The target is an alpha/beta fold hydrolase from Mammaliicoccus sciuri.

Target sequence: MHSNELKGIFNATGANIYYESKGNGENLLLIHAGIVDSRMWDNEFNLLSEKYRVVRFDLPGFGLSDFTEGSYNYNLIINELLIHLDIHHTHILAASFGGKIALDFYLEKPCKVSEFSAFVSSYKWLECIYFLTKL

Starting binder sequence: IDLEEFLYGGNERYQRQVLEYIFKSKDKKLVKEMYDFVKDDPDPIYKEQVGDIAYYLNDFELIEEILQ

In silico complex, binder last:
């Protein structure tokens, strides 16, 4: 089975949000850290798409997504992304600032988050990578 | 490239421009300079941000240094 790769933009409350998806199977949403963009997940996006339908997106103000002044409703943005892709349940892998966003979304809409989500924030996820590179 | 403006300035357009340069050039030396610029800052967010950029480049040698 060959992986499908899709790229798109959808509008969430006046901001155009860039996303990519690849692969088939259970859904996996990747949420990037602050200061970077969804390309931080290049390795994971390619590797995990062999087993999952992997989705990554650029948070507003990052990468190829719109920048607008003021605060963003990240829960609404994520919910609109999932609706746009016809996703009802998803695992989440998130880093740093993305981890806070993922937790807030889980607390608001727990029925949309699969039981095996991992929220990684701050230095703890870097420590996991550090230990892996020592092997 | 203005490291103070990139890391402390809050200019999102400039940050996106610098990040695009780093991604295209794979300039690990610049990211190491960023770490040296912030490593003594008592606010851990700046080291965290440099670590995220280092991960972006697969620079596990720098990540190891940051985690020390």
């Amino acid at each position: 089975m060959h992986s499908n790769e899709l790229k798109g933009i959808f509008n969430a409350t006046g901001a155009n949000i860039y996303y990519e998806s690849k692969g088939n199977g259970e859904n996996l949403l990747l949420i990037h850290a602050g200061i970077v963009d969804s390309r931080m997940w290049d390795n994971e996006f390619n590797l995990l798409s062999e087993k999952y339908r992997v989705v990554r997106f650029d948070l507003p103000g990052f990468g190829l997504s719109d920048f607008t002044e003021g605060s963003y409703n990240y829960n609404l943005i994520i919910n609109e992304l999932l609706i746009h892709l016809d996703i009802h349940h998803t695992h989440i892998l998130a880093a740093s600032f993305g981890g806070k966003i993922a937790l807030d979304f889980y607390l608001e809409k727990p029925c949309k988050v699969s039981e095996f989500s991992a929220f990684v924030s701050s230095y703890k996820w870097l420590e996991c990578i550090y230990f892996l590179t020592k092997l | 490239i203005d490291l103070e403006e990139f890391l402390y300035g809050g200019n999102e357009r400039y940050q996106r421009q610098v990040l695009e340069y780093i991604f295209k050039s794979k300039d690990k030396k610049l990211v190491k300079e960023m770490y040296d610029f912030v490593k003594d800052d008592p606010d851990p967010i700046y080291k965290e941000q440099v670590g995220d950029i280092a991960y972006y480049l697969n620079d596990f040698e720098l990540i190891e240094e940051i985690l020390q």

All structures and outcomes here are computed predictions, and none has been checked by experiment.

The first trial, G51N, replaces a glycine in the binder's fourth helix that makes no steady target contact. The predicted interface is likely worse than the starting design's. The model cannot place the variant confidently, so no contacts explain this, though there may be little room for a side chain.

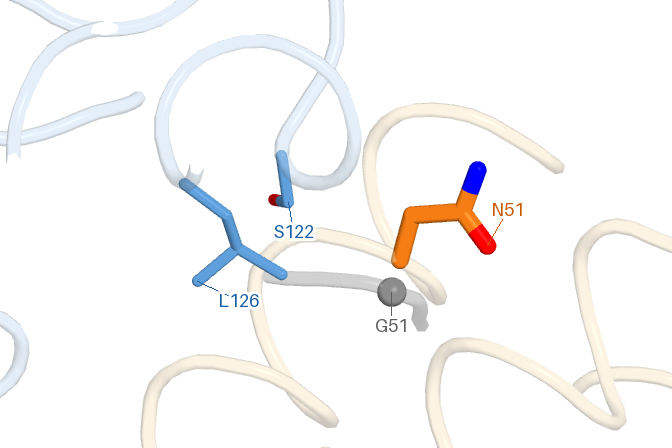
G51N near target S122 and L126, with the old side chain gray, the new one orange and target residues blue. Only one of the repeated predictions is pictured each time, with dashes for its possible hydrogen bonds; the text counts only contacts that most of the models share.

F23Y alters a ring in the second helix that rests against target R39. The prediction flags a possible affinity gain, and the replacement is kept. Tyrosine preserves the packing and adds a hydrogen bond to target D42, probably through its hydroxyl. Elsewhere, binder D52 and E64 gain hydrogen bonds to target S122 and Y130.

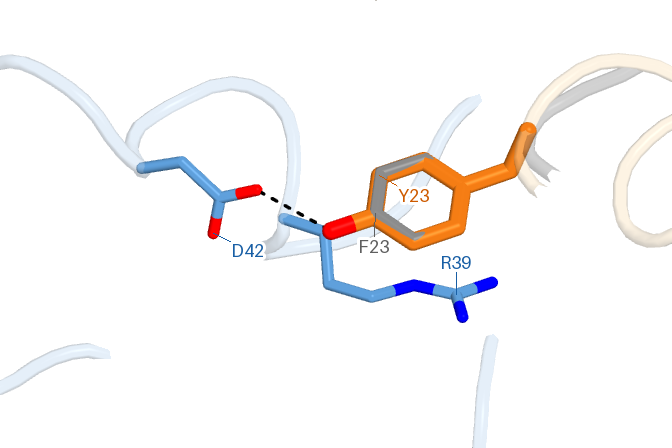
F23Y with target R39 and D42.

E20Y replaces the second-helix glutamate that forms a salt bridge with target R39. Predicted association seems to deteriorate sharply. No reliable pose emerges, but losing the charge pair is a plausible cause.

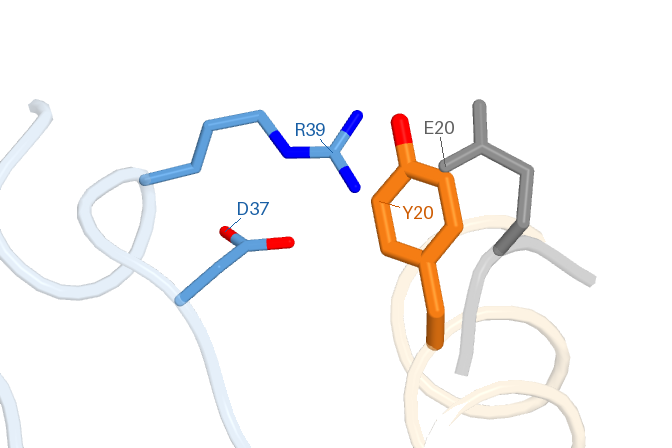
E20Y laid onto the earlier design's pose, with target D37 and R39.

L19I changes the neighboring leucine, which packs against target V36. The interface is expected to become stronger, and I19 is carried forward. It touches both I35 and V36, suggesting that a side chain branched nearer the backbone fits this hydrophobic patch better.

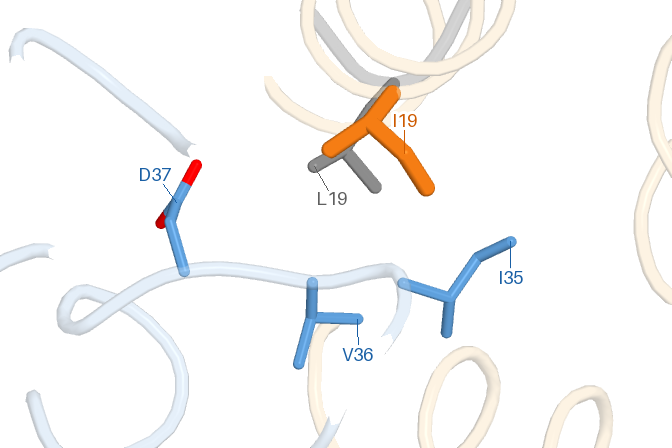
L19I with target I35, V36 and D37.

Y23D replaces the tyrosine that lies against target R39 and bonds to D42. In the model, the binder becomes far less sticky toward the target. Aspartate forms a salt bridge with R39, but the ring's contacts vanish and binder E20 ends up near the like-charged target D37. Binder I19 also loses I35, and Y56 loses D37. Added negative charge appears a poor substitute for a ring in these partly acidic surroundings.

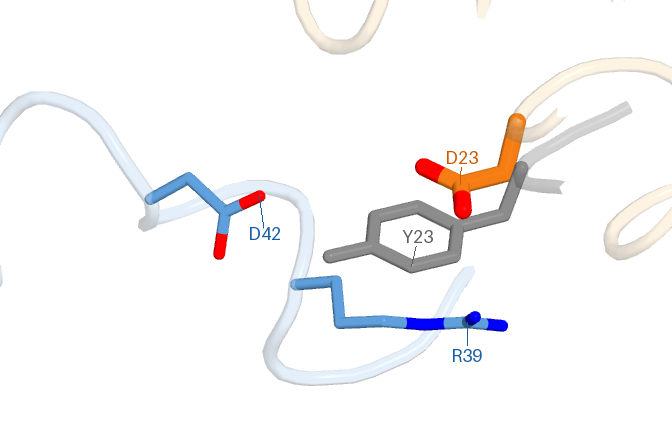
Y23D with target R39 and D42.

Consider F60Y, in the fifth helix, where the phenylalanine currently has no steady contact. Relative to the best design so far, predicted affinity is neither raised nor lowered, so F60 stays. Tyrosine only grazes target N43, apparently too lightly to matter.

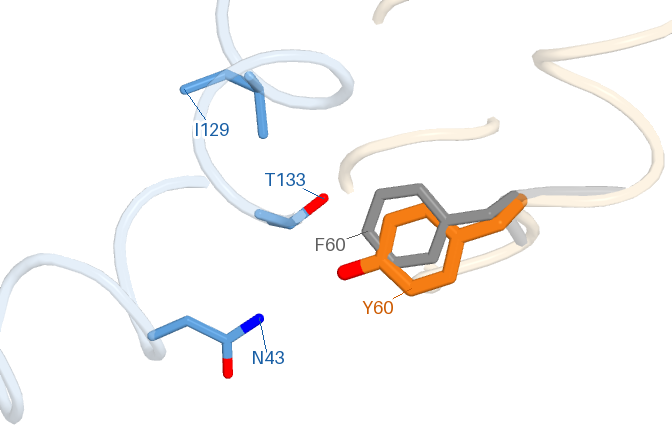
F60Y with target N43, I129 and T133.

R16M replaces a second-helix arginine that packs against target G61 and F62 and hydrogen-bonds to the backbone of G63 and S65. The computed interface is likely worse. Methionine retains the packing but cannot donate those bonds, which suggests that this loop needs the arginine's polar tip.

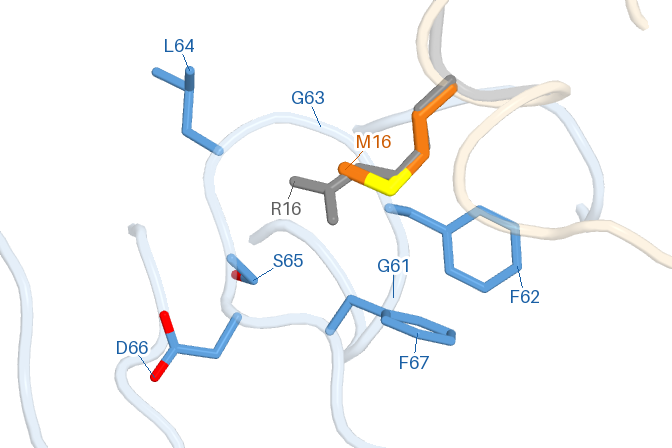
R16M beside the target loop from G61 to F67.

K47M changes a fourth-helix lysine that just brushes target Y123. The prediction points to little effect on affinity, and K47 remains. Methionine packs against Y123, but the closer contact seems to add little.

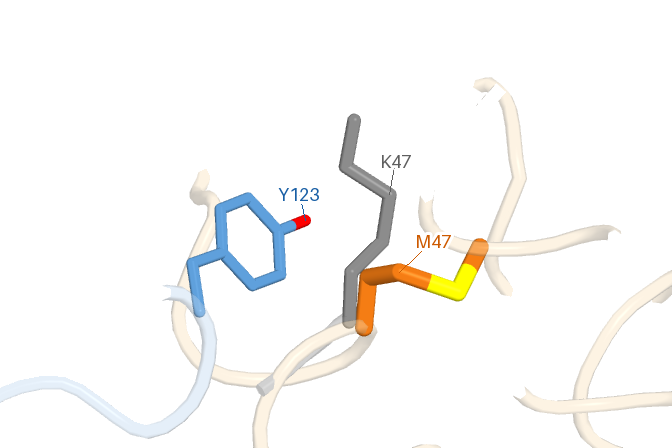
K47M with target Y123.

I63Q replaces a fifth-helix isoleucine in light contact with target L126. Predicted association seems to hold, and the replacement is not adopted. Glutamine finds no steady partner, while the pose shifts and binder D52 gains a hydrogen bond to target S96. The original contact may be dispensable, or the shift may compensate.

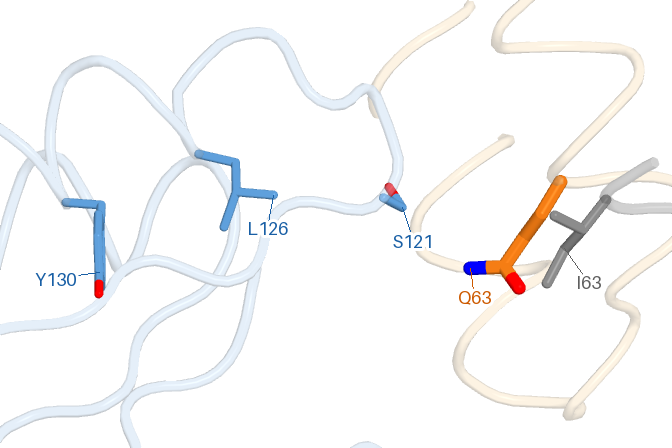
I63Q with target S121, L126 and Y130.

E12R reverses the charge of a second-helix residue resting on target F67. The interface is expected to strengthen, and R12 joins the best design so far. Arginine keeps F67, reaches F62 and hydrogen-bonds to the G61 backbone. Its length and donor groups probably suit a loop offering both aromatic rings and backbone carbonyls.

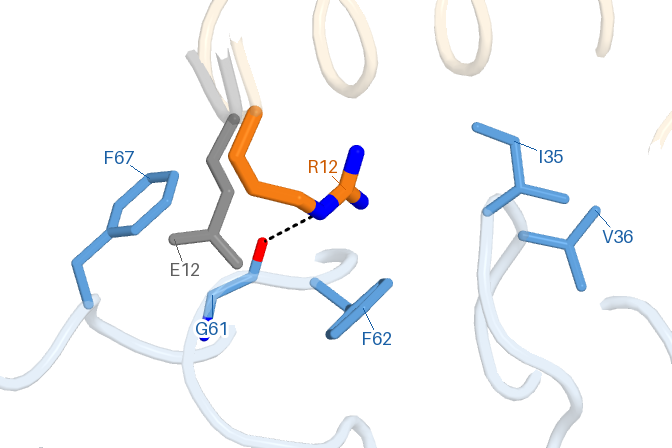
E12R with target I35, V36, G61, F62 and F67.

K47Y revisits the lysine, which now packs against target Y123. The modelled binder is no more or less sticky, so lysine stays. The new ring hardly meets Y123, and with methionine also neutral, this position appears to contribute little.

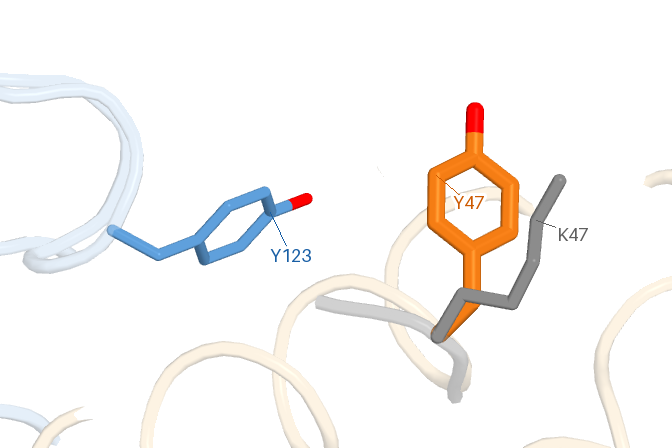
K47Y with target Y123.

Consider Y56E+I63V. Binder Y56, in the fourth helix, covers target V36, D37, R39 and M40 and hydrogen-bonds to D37 and R39, while I63 packs against L126. Predicted affinity is greatly lowered, and the variant has no dependable pose. The replacements are not separated, but the earlier tolerance of I63Q casts suspicion on Y56E, which would trade a broad ring for a negative charge beside D37.

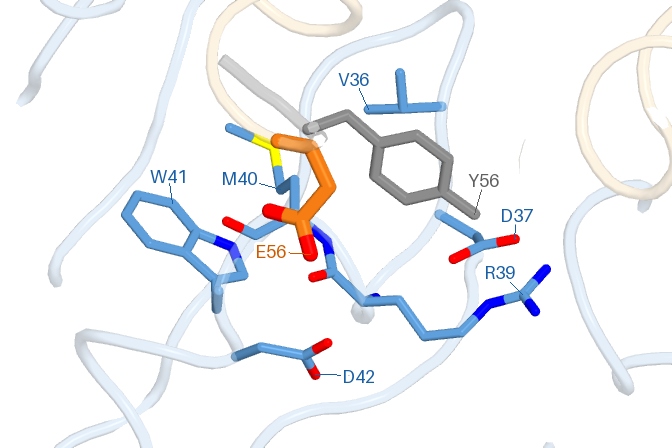
Y56E with target V36, D37 and R39 through D42.

I66Y changes a fifth-helix isoleucine at the fringe of target Y123. The predicted interface is likely worse than that of the best design so far. Tyrosine makes no steady contact. Although binder D52 gains a bond to S96, E48 loses its packing with S122 and Y123, and E64 with Y130. The bulkier ring may unsettle this side of the interface.

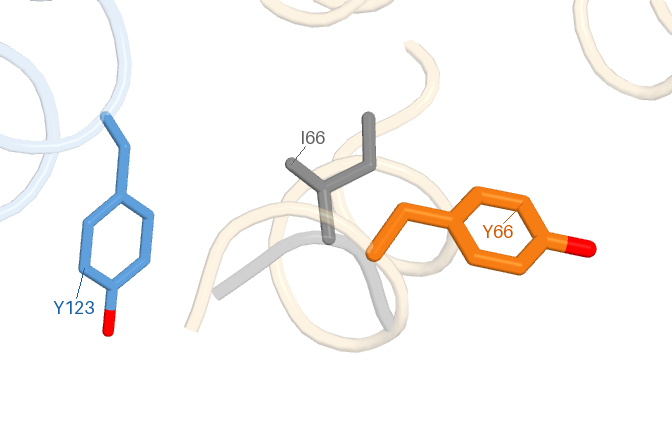
I66Y with target Y123.

Y56F+N58R changes the tyrosine bonded to target D37 and R39, along with a loop asparagine that hydrogen-bonds to target N43. The prediction flags a possible affinity gain, and both are carried forward. F56 gives up the hydrogen bonds but still covers V36, D37, R39 and M40. R58 packs against N43, bonds to the M40 backbone and forms a salt bridge with E44, and binder D52 gains a bond to S96. The arginine's contacts offer a plausible explanation, though neither replacement is tried alone.

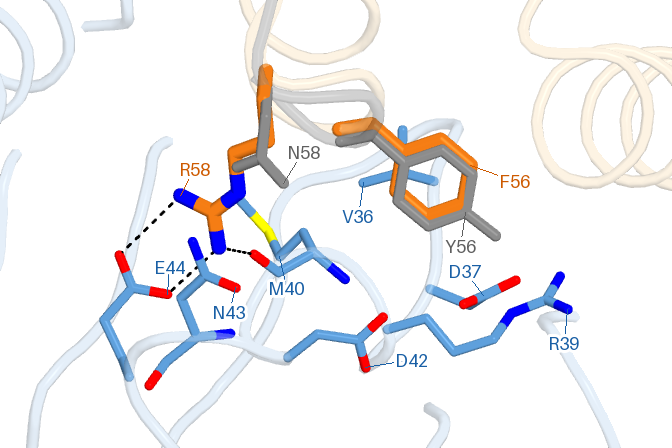
Y56F+N58R with target V36, D37, R39, M40 and D42 through E44.

F6Y+Y55R alters a first-helix ring resting on target I35 and a fourth-helix ring that packs against M40, W125, L126 and I129 and bonds to E44. Predicted association seems to deteriorate severely. Y6 still touches I35. R55 pairs with E44 and bonds to the M40 backbone but loses the hydrophobic packing. Binder R58 loses its own bond to M40, and Q15 and I19 lose I35. Lost packing and competition between the arginines may be responsible, although F6Y cannot be excluded.

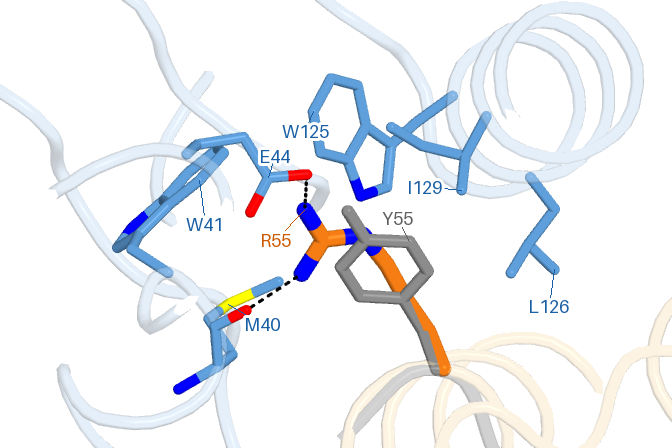
Y55R with target M40, W41, E44, W125, L126 and I129.

I19L+Q49V changes the isoleucine spanning target I35 and V36 and a fourth-helix glutamine that skims I35. The interface is expected to become weaker. V49 packs against I35, while L19 retains only V36. This agrees with the earlier preference for I19, but leaves valine's own effect unresolved.

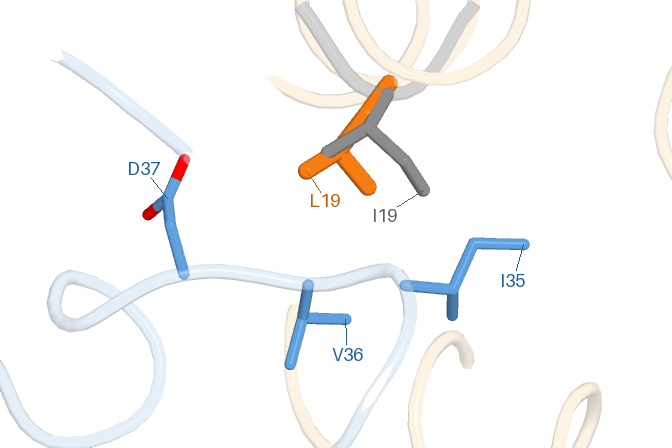
I19L with target I35, V36 and D37.

E48S shortens a fourth-helix glutamate that lightly touches target S121 and S122. In the model, the binder is about as sticky as before, and E48 stays. Serine bonds to S122 and packs against Y123, while binder L67 loses Y123, so gains and losses may cancel.

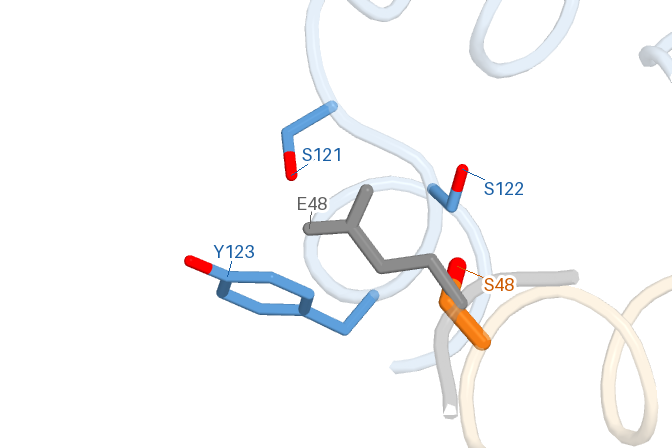
E48S with target S121, S122 and Y123.

The best design overall carries E12R+L19I+F23Y+Y56F+N58R. Its interface is confidently modelled, and it is predicted to bind far better than the start.

Final binder sequence: IDLEEFLYGGNRRYQRQVIEYIYKSKDKKLVKEMYDFVKDDPDPIYKEQVGDIAYFLRDFELIEEILQ

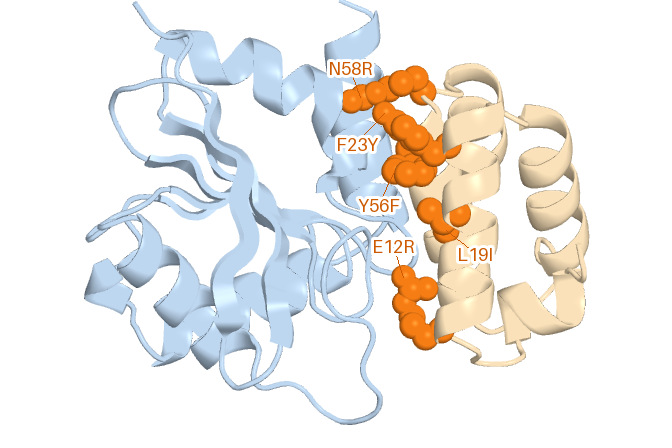
The whole final complex, with the target pale blue, the binder pale orange and side chains that differ from the start as orange spheres.

Against this target, the predictions favor a binder whose second and fourth helices combine hydrophobic packing with well-placed polar groups. Arginines at binder positions 12 and 16 suit the backbone and rings of the target's G61 to F67 loop. Isoleucine at 19 covers I35 and V36, while glutamate at 20 and tyrosine at 23 share R39, with the tyrosine also reaching D42. On evidence from paired replacements only, the predictions also favor rings at 55 and 56 around target M40, and arginine at 58 beside E44.

They disfavor acids in place of the rings at 23 and probably 56, and the replacements that strip the polar contacts from 16 or 20. Extra bulk at 51 or 66 also fares poorly, whereas the replacements tried alone at 47, 48, 60 and 63 make little difference. A new salt bridge is no guarantee of a predicted gain: at 23 and 55, it comes with lost ring packing and a much poorer modelled interface.